Mutating a nanobody against a putative peptidoglycan binding protein

The target is a putative peptidoglycan binding protein from Actinomycetes, possibly a single domain of it.

Target sequence: MAAALNLGTSGPAEANTHVGVLGDCYGCINHGHGVWCVQHMLNVLGYHAGAEDSLFGPKTSDAVRLFQQDNVNGRPDGFVGPVTGTILLDTWQDTGHNNGWGGYCGKYLPTTHN

Starting nanobody, numbered sequentially rather than by an antibody scheme: QVQLVETGGGSVQAGDSLTLSCAASERIDSFHMMGWYRQVPGKEREPVAALIITIDDTNYADSVEGRFTISRDNAKNTMYLRMSSLKPEDTAVYYCAAELLTRGGEYYEYWGQGTQVTVSS

Predicted structure:
Amino acid sequence: MAAALNLGTSGPAEANTHVGVLGDCYGCINHGHGVWCVQHMLNVLGYHAGAEDSLFGPKTSDAVRLFQQDNVNGRPDGFVGPVTGTILLDTWQDTGHNNGWGGYCGKYLPTTHN
Amino acid sequence: QVQLVETGGGSVQAGDSLTLSCAASERIDSFHMMGWYRQVPGKEREPVAALIITIDDTNYADSVEGRFTISRDNAKNTMYLRMSSLKPEDTAVYYCAAELLTRGGEYYEYWGQGTQVTVSS
């Protein structure tokens, strides 16, 4: 079998590449529309992310960790990268809420796909 | 029992302007988010513009940035979408929506009935 040349035709769907990791870490995005979305979605889901002020603070980080403990494999780190963002949007949709994958917040969360 | 009512839709020519209004039956500064969405038959509803009430900020879909402006008048309980340089691709039913998260943790979504915007070449 010849080695397959894996051109872009079978690559992953374009991720939301203008959205980096959300968090209070070095190099992370710590404010803006994505952070608001994390806060709002986690508050609605019962994780108590604090005020929906679009500023990634300790309450937001703690809520992300609790969400990750319940829903995401691996060590909860309190940051929203592509895996956590995808699972958050999936959980939002699965619980019957709008404004996720096809709405406002789907635009602003990091995901593994669009 | 929040009611949202869109007005201002209609038929216009490409390049024209049109302003949509969304009147709310309650104070709009009590919502967490309001926005405009649009839907073409056979396609999923897509966001157009968002007003993030809790931080008093706005955002737009890439396809309308620079042409559309979302705004509000709290005294009139009304949100607006000013649409300029309209294109045939902007033809859709436009919906306003609002989200409320109560202090008790209850979540509510409210949607208007929609208003048709038709842009002819």
């Amino acid at each position: 079998m010849a080695a397959a040349l894996n051109l872009g035709t079978s690559g992953p769907a374009e991720a939301n590449t203008h959205v980096g990791v959300l968090g209070d870490c070095y190099g992370c995005i710590n404010h803006g529309h994505g952070v608001w979305c994390v806060q709002h979605m986690l508050n609605v889901l019962g994780y108590h992310a604090g005020a929906e002020d679009s500023l990634f603070g300790p309450k937001t980080s703690d809520a992300v960790r609790l969400f990750q403990q319940d829903n995401v494999n691996g060590r909860p780190d309190g940051f929203v990268g592509p895996v956590t963002g995808t699972i958050l949007l999936d959980t939002w949709q699965d619980t019957g809420h709008n404004n996720g994958w096809g709405g406002y917040c789907g635009k602003y969360l990091p995901t593994t796909h669009n | 029992q929040v009611q949202l009512v869109e007005t201002g839709g209609g038929s216009v020519q490409a390049g024209d302007s049109l302003t949509l209004s969304c009147a709310a039956s309650e104070r709009i500064d009590s919502f967490h988010m309001m926005g405009w969405y649009r839907q073409v038959p056979g396609k999923e509803r897509e966001p157009v513009a968002a007003l993030i009430i809790t931080i008093d900020d706005t955002n737009y879909a890439d396809s309308v940035e620079g042409r559309f402006t979302i705004s509000r008048d709290n005294a009139k309980n009304t949100m607006y979408l000013r649409m300029s340089s309209l294109k045939p691709e902007d033809t859709a039913v436009y919906y306003c929506a609002a989200e409320l998260l109560t202090r008790g943790g209850e979540y509510y979504e409210y949607w208007g009935q929609g208003t048709q915007v038709t842009v002819s070449s």

Every structure and every statement about binding here comes from prediction, not measurement.

Round 1 puts lysine in place of the binder's Ile55, a CDR2 residue that rests against the target's loop residues Asp53 and Ser54. The computed result is weaker binding, and the baseline, the best design so far, remains the starting nanobody. The variant has no reliable pose. Lysine might seem a natural partner for Asp53, but the compact hydrocarbon surface of isoleucine probably matters more than a charge pair.

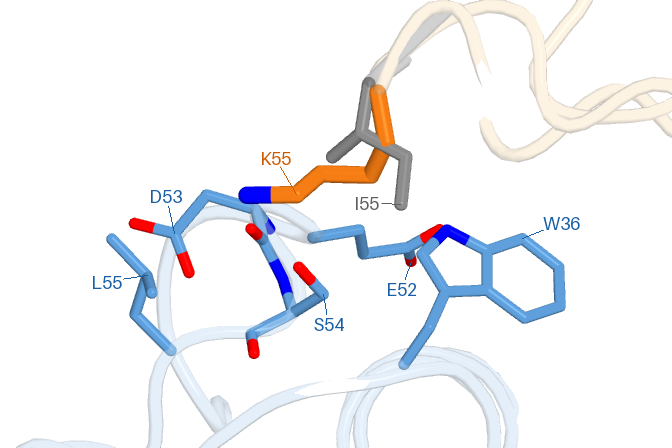
Lysine in place of Ile55, overlaid on the earlier pose near the target's Trp36, Asp53 and Ser54, with the old side chain gray, the new one orange and target residues blue. Only one of the repeated predictions is pictured each time, with dashes for its possible hydrogen bonds; the text follows the consensus of the predictions, so the two can differ.

Round 2 puts glycine in place of Leu101, which reaches from CDR3 to the target's helical residues Asn43 and Val44. The prediction flags a possible loss of affinity, so leucine stays. The model cannot place this variant with confidence. Glycine has no side chain to cover the helix and may also loosen the loop.

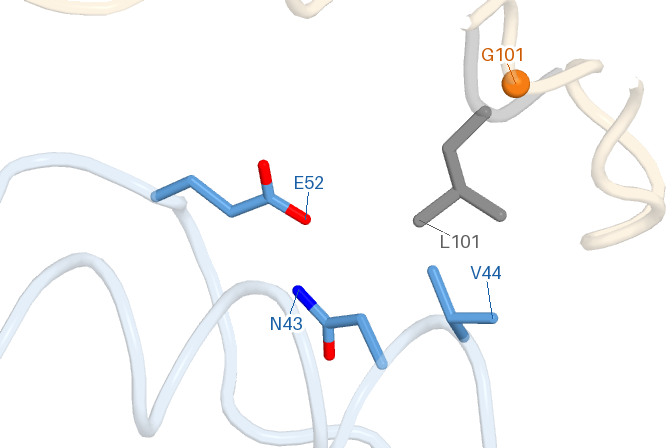
Glycine in place of Leu101, with the target's Asn43, Val44 and Glu52.

Round 3 tries methionine in place of Ile55, the neighbor of the target's Asp53 and Ser54. In this binder, the mutation is predicted to leave binding about the same, and it is not kept. Methionine touches the target's Trp36 and Ser54, while the binder's Thr54 loses its hydrogen bond to the backbone of target Glu52. The new nonpolar contact may offset what is lost.

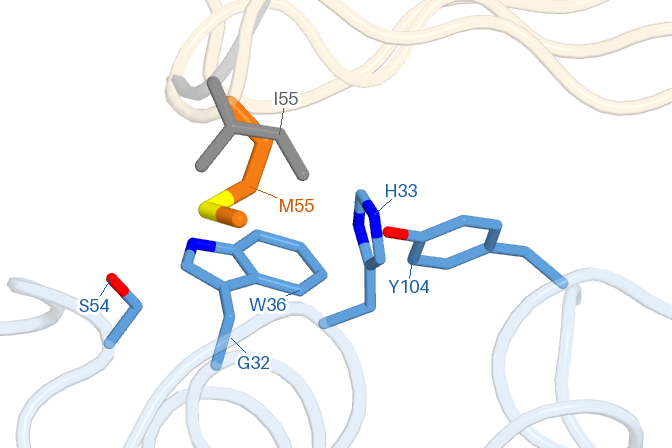
Methionine in place of Ile55, with the old binder overlaid on the new pose near the target's His33, Trp36 and Ser54.

Round 4 puts glutamine in place of His32, a CDR1 residue that only grazes the target's Trp36, His40 and Glu52. The modelled complex holds together more tightly than the baseline, and this variant becomes the new baseline. Glutamine settles against His40. Elsewhere, the binder's Thr54 gains contact with target Glu52, and its Glu99 loses a hydrogen bond to target Asn99. A flexible side chain probably fits against the helix more easily than a rigid ring.

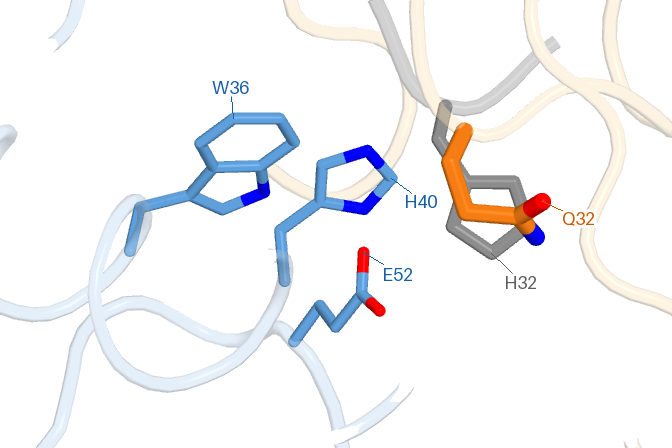
Glutamine in place of His32, with the target's Trp36, His40 and Glu52.

Round 5 tries glutamine in place of Leu101, which now leans on the target's Asn43 alone. In the prediction, this mutant looks like a long step backward, and it is dropped. No dependable pose emerges. Glutamine is close to leucine in size, so filling the space is apparently not enough, and its polar amide may be costly to bury here.

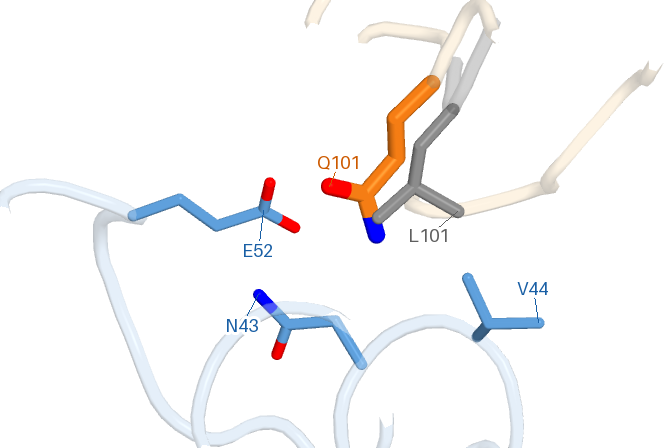
Glutamine in place of Leu101, with the target's Asn43, Val44 and Glu52.

Round 6 puts serine in place of Ile55, which still lies against the target's Asp53 and Ser54. For predicted binding, the mutation is strongly detrimental, and the baseline stands. The variant's position on the target is uncertain. Although both target residues are polar, a small hydroxyl side chain seems a poor substitute for nonpolar bulk.

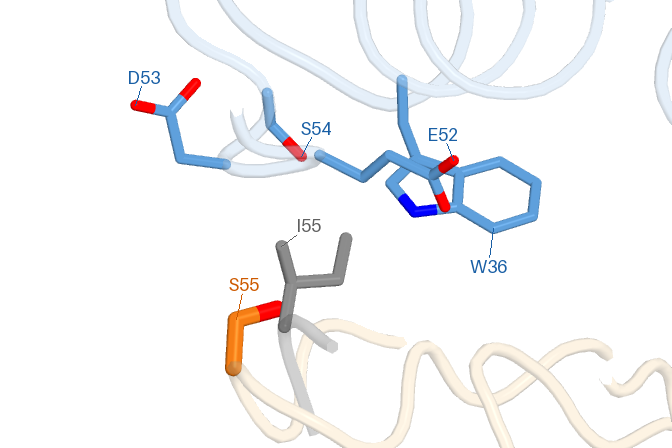
Serine in place of Ile55, with the target's Trp36, Glu52, Asp53 and Ser54.

Round 7 puts serine in place of Asp57, a CDR2 residue that touches and hydrogen bonds to the target's His33. Computed binding is essentially unaltered, so aspartate stays. Serine hardly reaches His33, and the binder's Asn59 no longer lies against target Tyr108. The bond to His33 seems to add little, perhaps because water can satisfy these polar groups about as well.

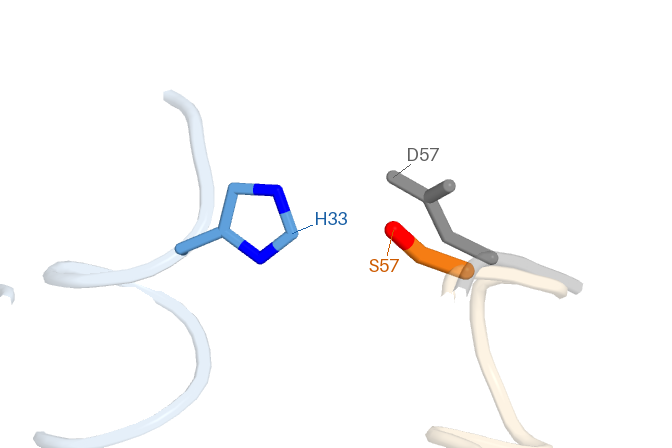
Serine in place of Asp57, with the target's His33.

Round 8 tries valine in place of Thr54. This CDR2 threonine hydrogen bonds to the target's Trp36 and to the backbone of Glu52, and also sits against Glu52. The model flags a possible drop in affinity, and the mutation is set aside. Valine makes neither bond and only brushes Glu52. Since it has nearly the shape of threonine, with a methyl where the hydroxyl was, the hydroxyl is the likely source of the difference.

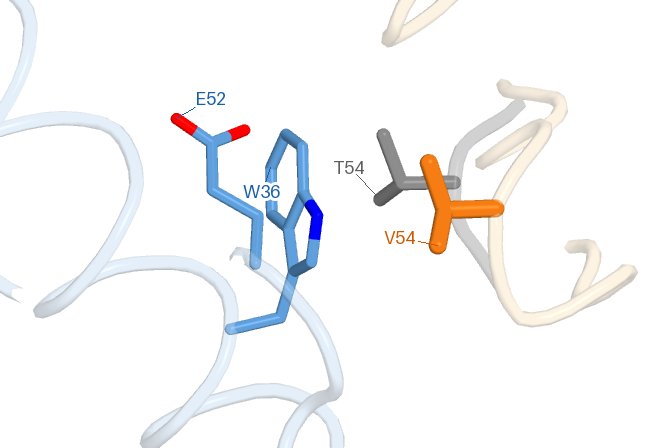
Valine in place of Thr54, with the target's Trp36 and Glu52.

Round 9 puts arginine in place of Tyr107, whose ring in CDR3 lies against the target's Val44 and His97. In this binder, the mutation sharply reduces predicted binding, so tyrosine stays. The model finds no convincing arrangement for the complex. A flexible, charged chain is probably a poor replacement for an aromatic ring between a valine and a histidine.

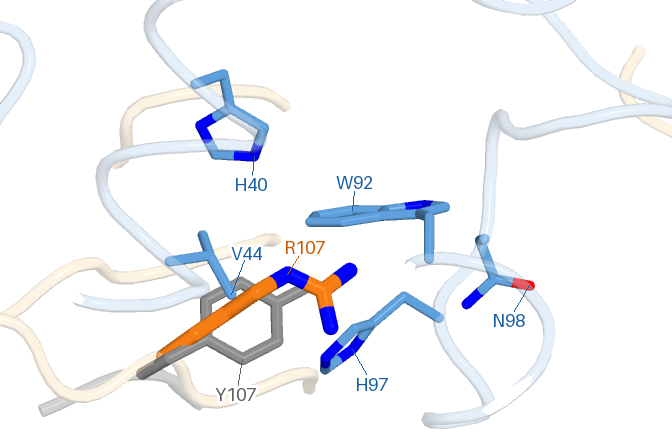
Arginine in place of Tyr107, overlaid on the earlier pose near the target's Val44, Trp92 and His97.

Round 10 tries leucine in place of Ile55, again beside the target's Asp53 and Ser54. The resulting complex is predicted to be less tight than the baseline, which is retained. Leucine meets the target's Trp36 and Ser54, while the binder's Thr54 loses both its hydrogen bond and its close contact with target Glu52. Moving the side chain's branch point may disturb this neighbor. Methionine lost the same bond without a penalty, though on an earlier baseline, so that bond alone does not explain the result.

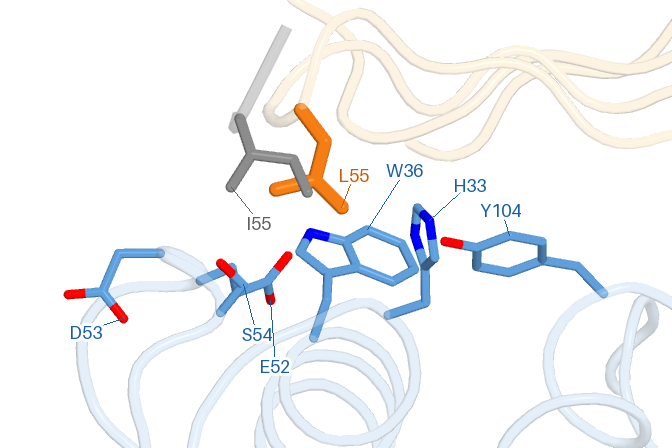
Leucine in place of Ile55, with the target's Trp36, Glu52, Asp53 and Ser54.

Round 11 puts phenylalanine in place of Leu101, the binder's contact with target Asn43. As modelled, the mutant looks like a step backward and is not kept. The ring reaches both Asn43 and Val44. The binder's Tyr37 gains contact with target Asn98, while its Glu109 loses a hydrogen bond to that residue. Touching more of the helix does not guarantee a better fit. Taken with glycine and glutamine, this suggests that the site prefers a nonpolar side chain of moderate size.

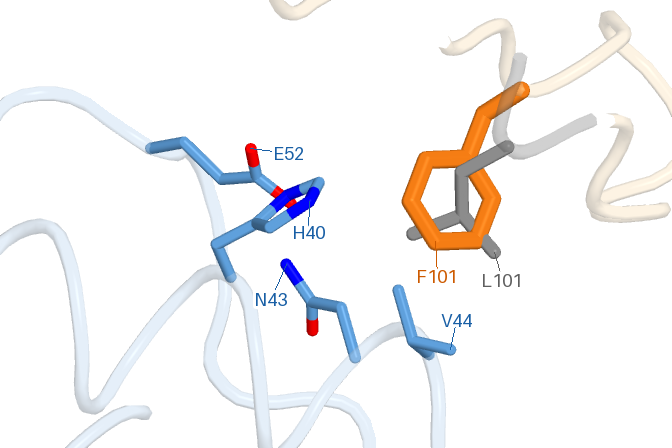
Phenylalanine in place of Leu101, with the target's His40, Asn43 and Val44.

Round 12 puts arginine in place of Ile55, next to the target's Asp53 and Ser54. For binding, the mutation is predicted to be highly detrimental, and isoleucine stays. As with lysine, there is no trustworthy pose. Both results suggest that a nearby acidic residue is not reason enough to add a long, positively charged side chain.

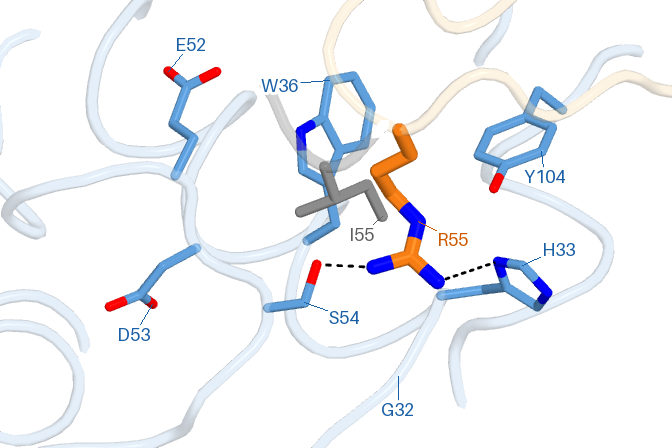
Arginine in place of Ile55, with the target's Trp36, Glu52, Asp53 and Ser54.

Round 13 tries histidine in place of Tyr107, which covers the target's Val44 and His97. The calculation gives roughly unchanged binding, and the baseline stays. Histidine keeps those contacts, reaches the target's Trp92 and hydrogen bonds to His97. The additions bring no evident gain, but in contrast with arginine, a flat ring seems to preserve what matters.

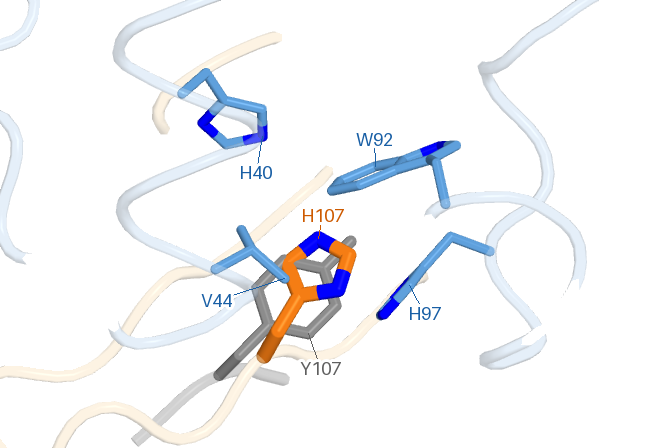
Histidine in place of Tyr107, with the target's Val44, Trp92 and His97.

Round 14 puts isoleucine in place of Met33, a CDR1 residue lying against the target's helical aromatics Trp36 and Tyr104. The prediction flags a possible gain in affinity, and the mutation joins Gln32 in the baseline. Isoleucine touches the same residues, so the contacts do not explain the gain. One possibility is that a stiffer, branched side chain gives up less freedom on binding.

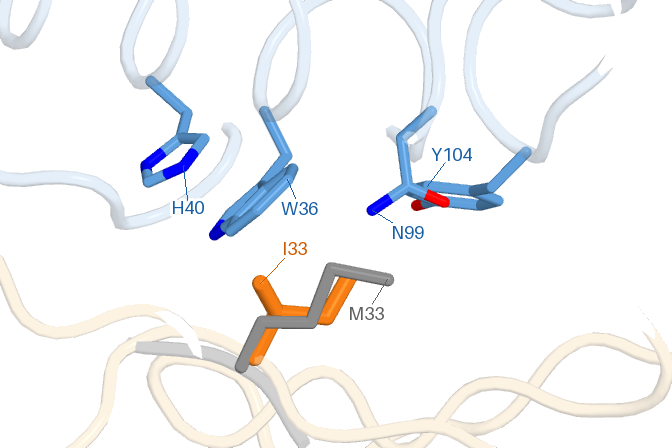
Isoleucine in place of Met33, with the target's Trp36, His40, Asn99 and Tyr104.

Round 15 puts phenylalanine in place of Ala50, a CDR2 residue with no consistent target contact in the current baseline. In this binder, the mutation greatly boosts predicted binding and is carried forward. The ring lies against the target's loop residue Asn99, and the binder's Asp62 regains a salt bridge to target Lys107 that the starting design had. Meanwhile, the binder's Pro47 leaves target Gly102 and Gly103, and its Asn59 no longer rests against target Tyr108. The ring probably fills space that alanine left empty, though the shift in surrounding contacts may also contribute.

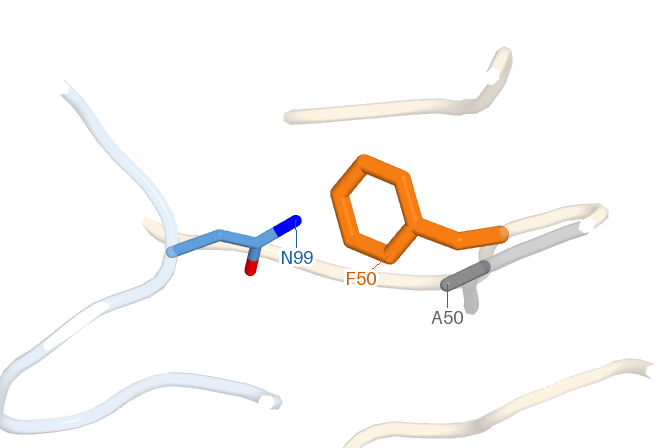
Phenylalanine in place of Ala50, with the target's Asn99.

Round 16 tries valine in place of Ile55, which now touches the target's Trp36 as well as Asp53 and Ser54. The modelled complex is about as tight as the baseline, so isoleucine is retained. Valine keeps Trp36 and Asp53 but lets go of Ser54. Like isoleucine, it branches right next to the backbone, which may preserve the fit. Unbranched methionine was also tolerated, so that shape is not a strict requirement.

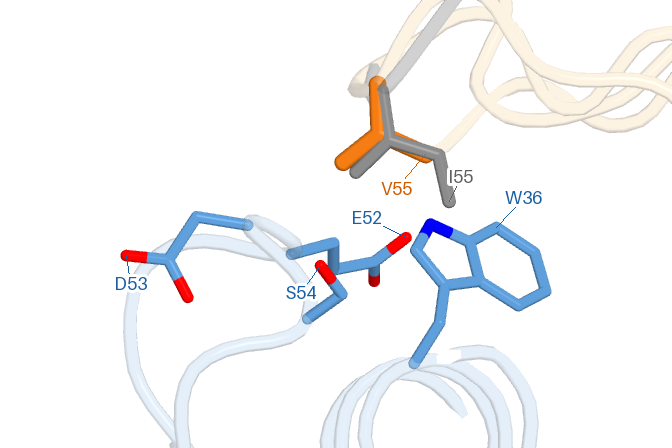
Valine in place of Ile55, with the target's Trp36, Asp53 and Ser54.

Round 17 puts tryptophan in place of Tyr107, the ring against the target's Val44 and His97. In the prediction, this mutant looks like a wash, and tyrosine stays. Tryptophan touches the same residues. Together with histidine and arginine, it suggests that the position wants an aromatic ring but cares little about its size.

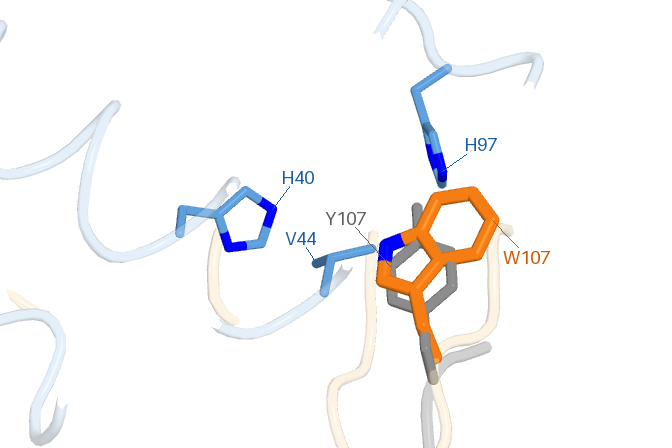
Tryptophan in place of Tyr107, with the target's His40, Val44 and His97.

The best design overall is the baseline from round 15, with glutamine in place of His32, isoleucine in place of Met33 and phenylalanine in place of Ala50. Its interface is modelled with confidence, and it is predicted to bind far better than the starting nanobody.

Final sequence: QVQLVETGGGSVQAGDSLTLSCAASERIDSFQIMGWYRQVPGKEREPVAFLIITIDDTNYADSVEGRFTISRDNAKNTMYLRMSSLKPEDTAVYYCAAELLTRGGEYYEYWGQGTQVTVSS

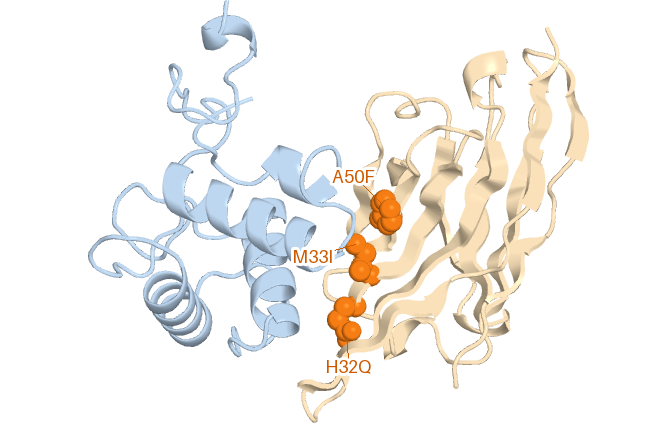
The whole final complex, with the target pale blue, the binder pale orange and the side chains that differ from the start as orange spheres.

Against this target, the predictions favor well-fitted nonpolar side chains supported by selected polar contacts. The target's Trp36 and Tyr104 are covered by isoleucines at binder positions 33 and 52, although 52 was never varied. Phenylalanine at binder position 50, against target Asn99, gives the largest predicted gain, and glutamine at 32 suits target His40. Binder position 54 favors threonine, whose hydroxyl can bond to the target at Trp36 and the Glu52 backbone. Position 55 accepts isoleucine, valine or methionine beside the target's Asp53 and Ser54. In CDR3, position 101 favors leucine against target Asn43, and position 107 an aromatic ring against target Val44 and His97.

The binder's Asp57 appears replaceable. Its Asn59 bonds to target Tyr108, its Tyr60 and Asp62 to target Lys107, and its Glu99 to target His40, but no mutation tests these directly. The predictions argue against lysine, arginine, serine or leucine at binder position 55, valine at 54, glycine, glutamine or phenylalanine at 101, and arginine at 107.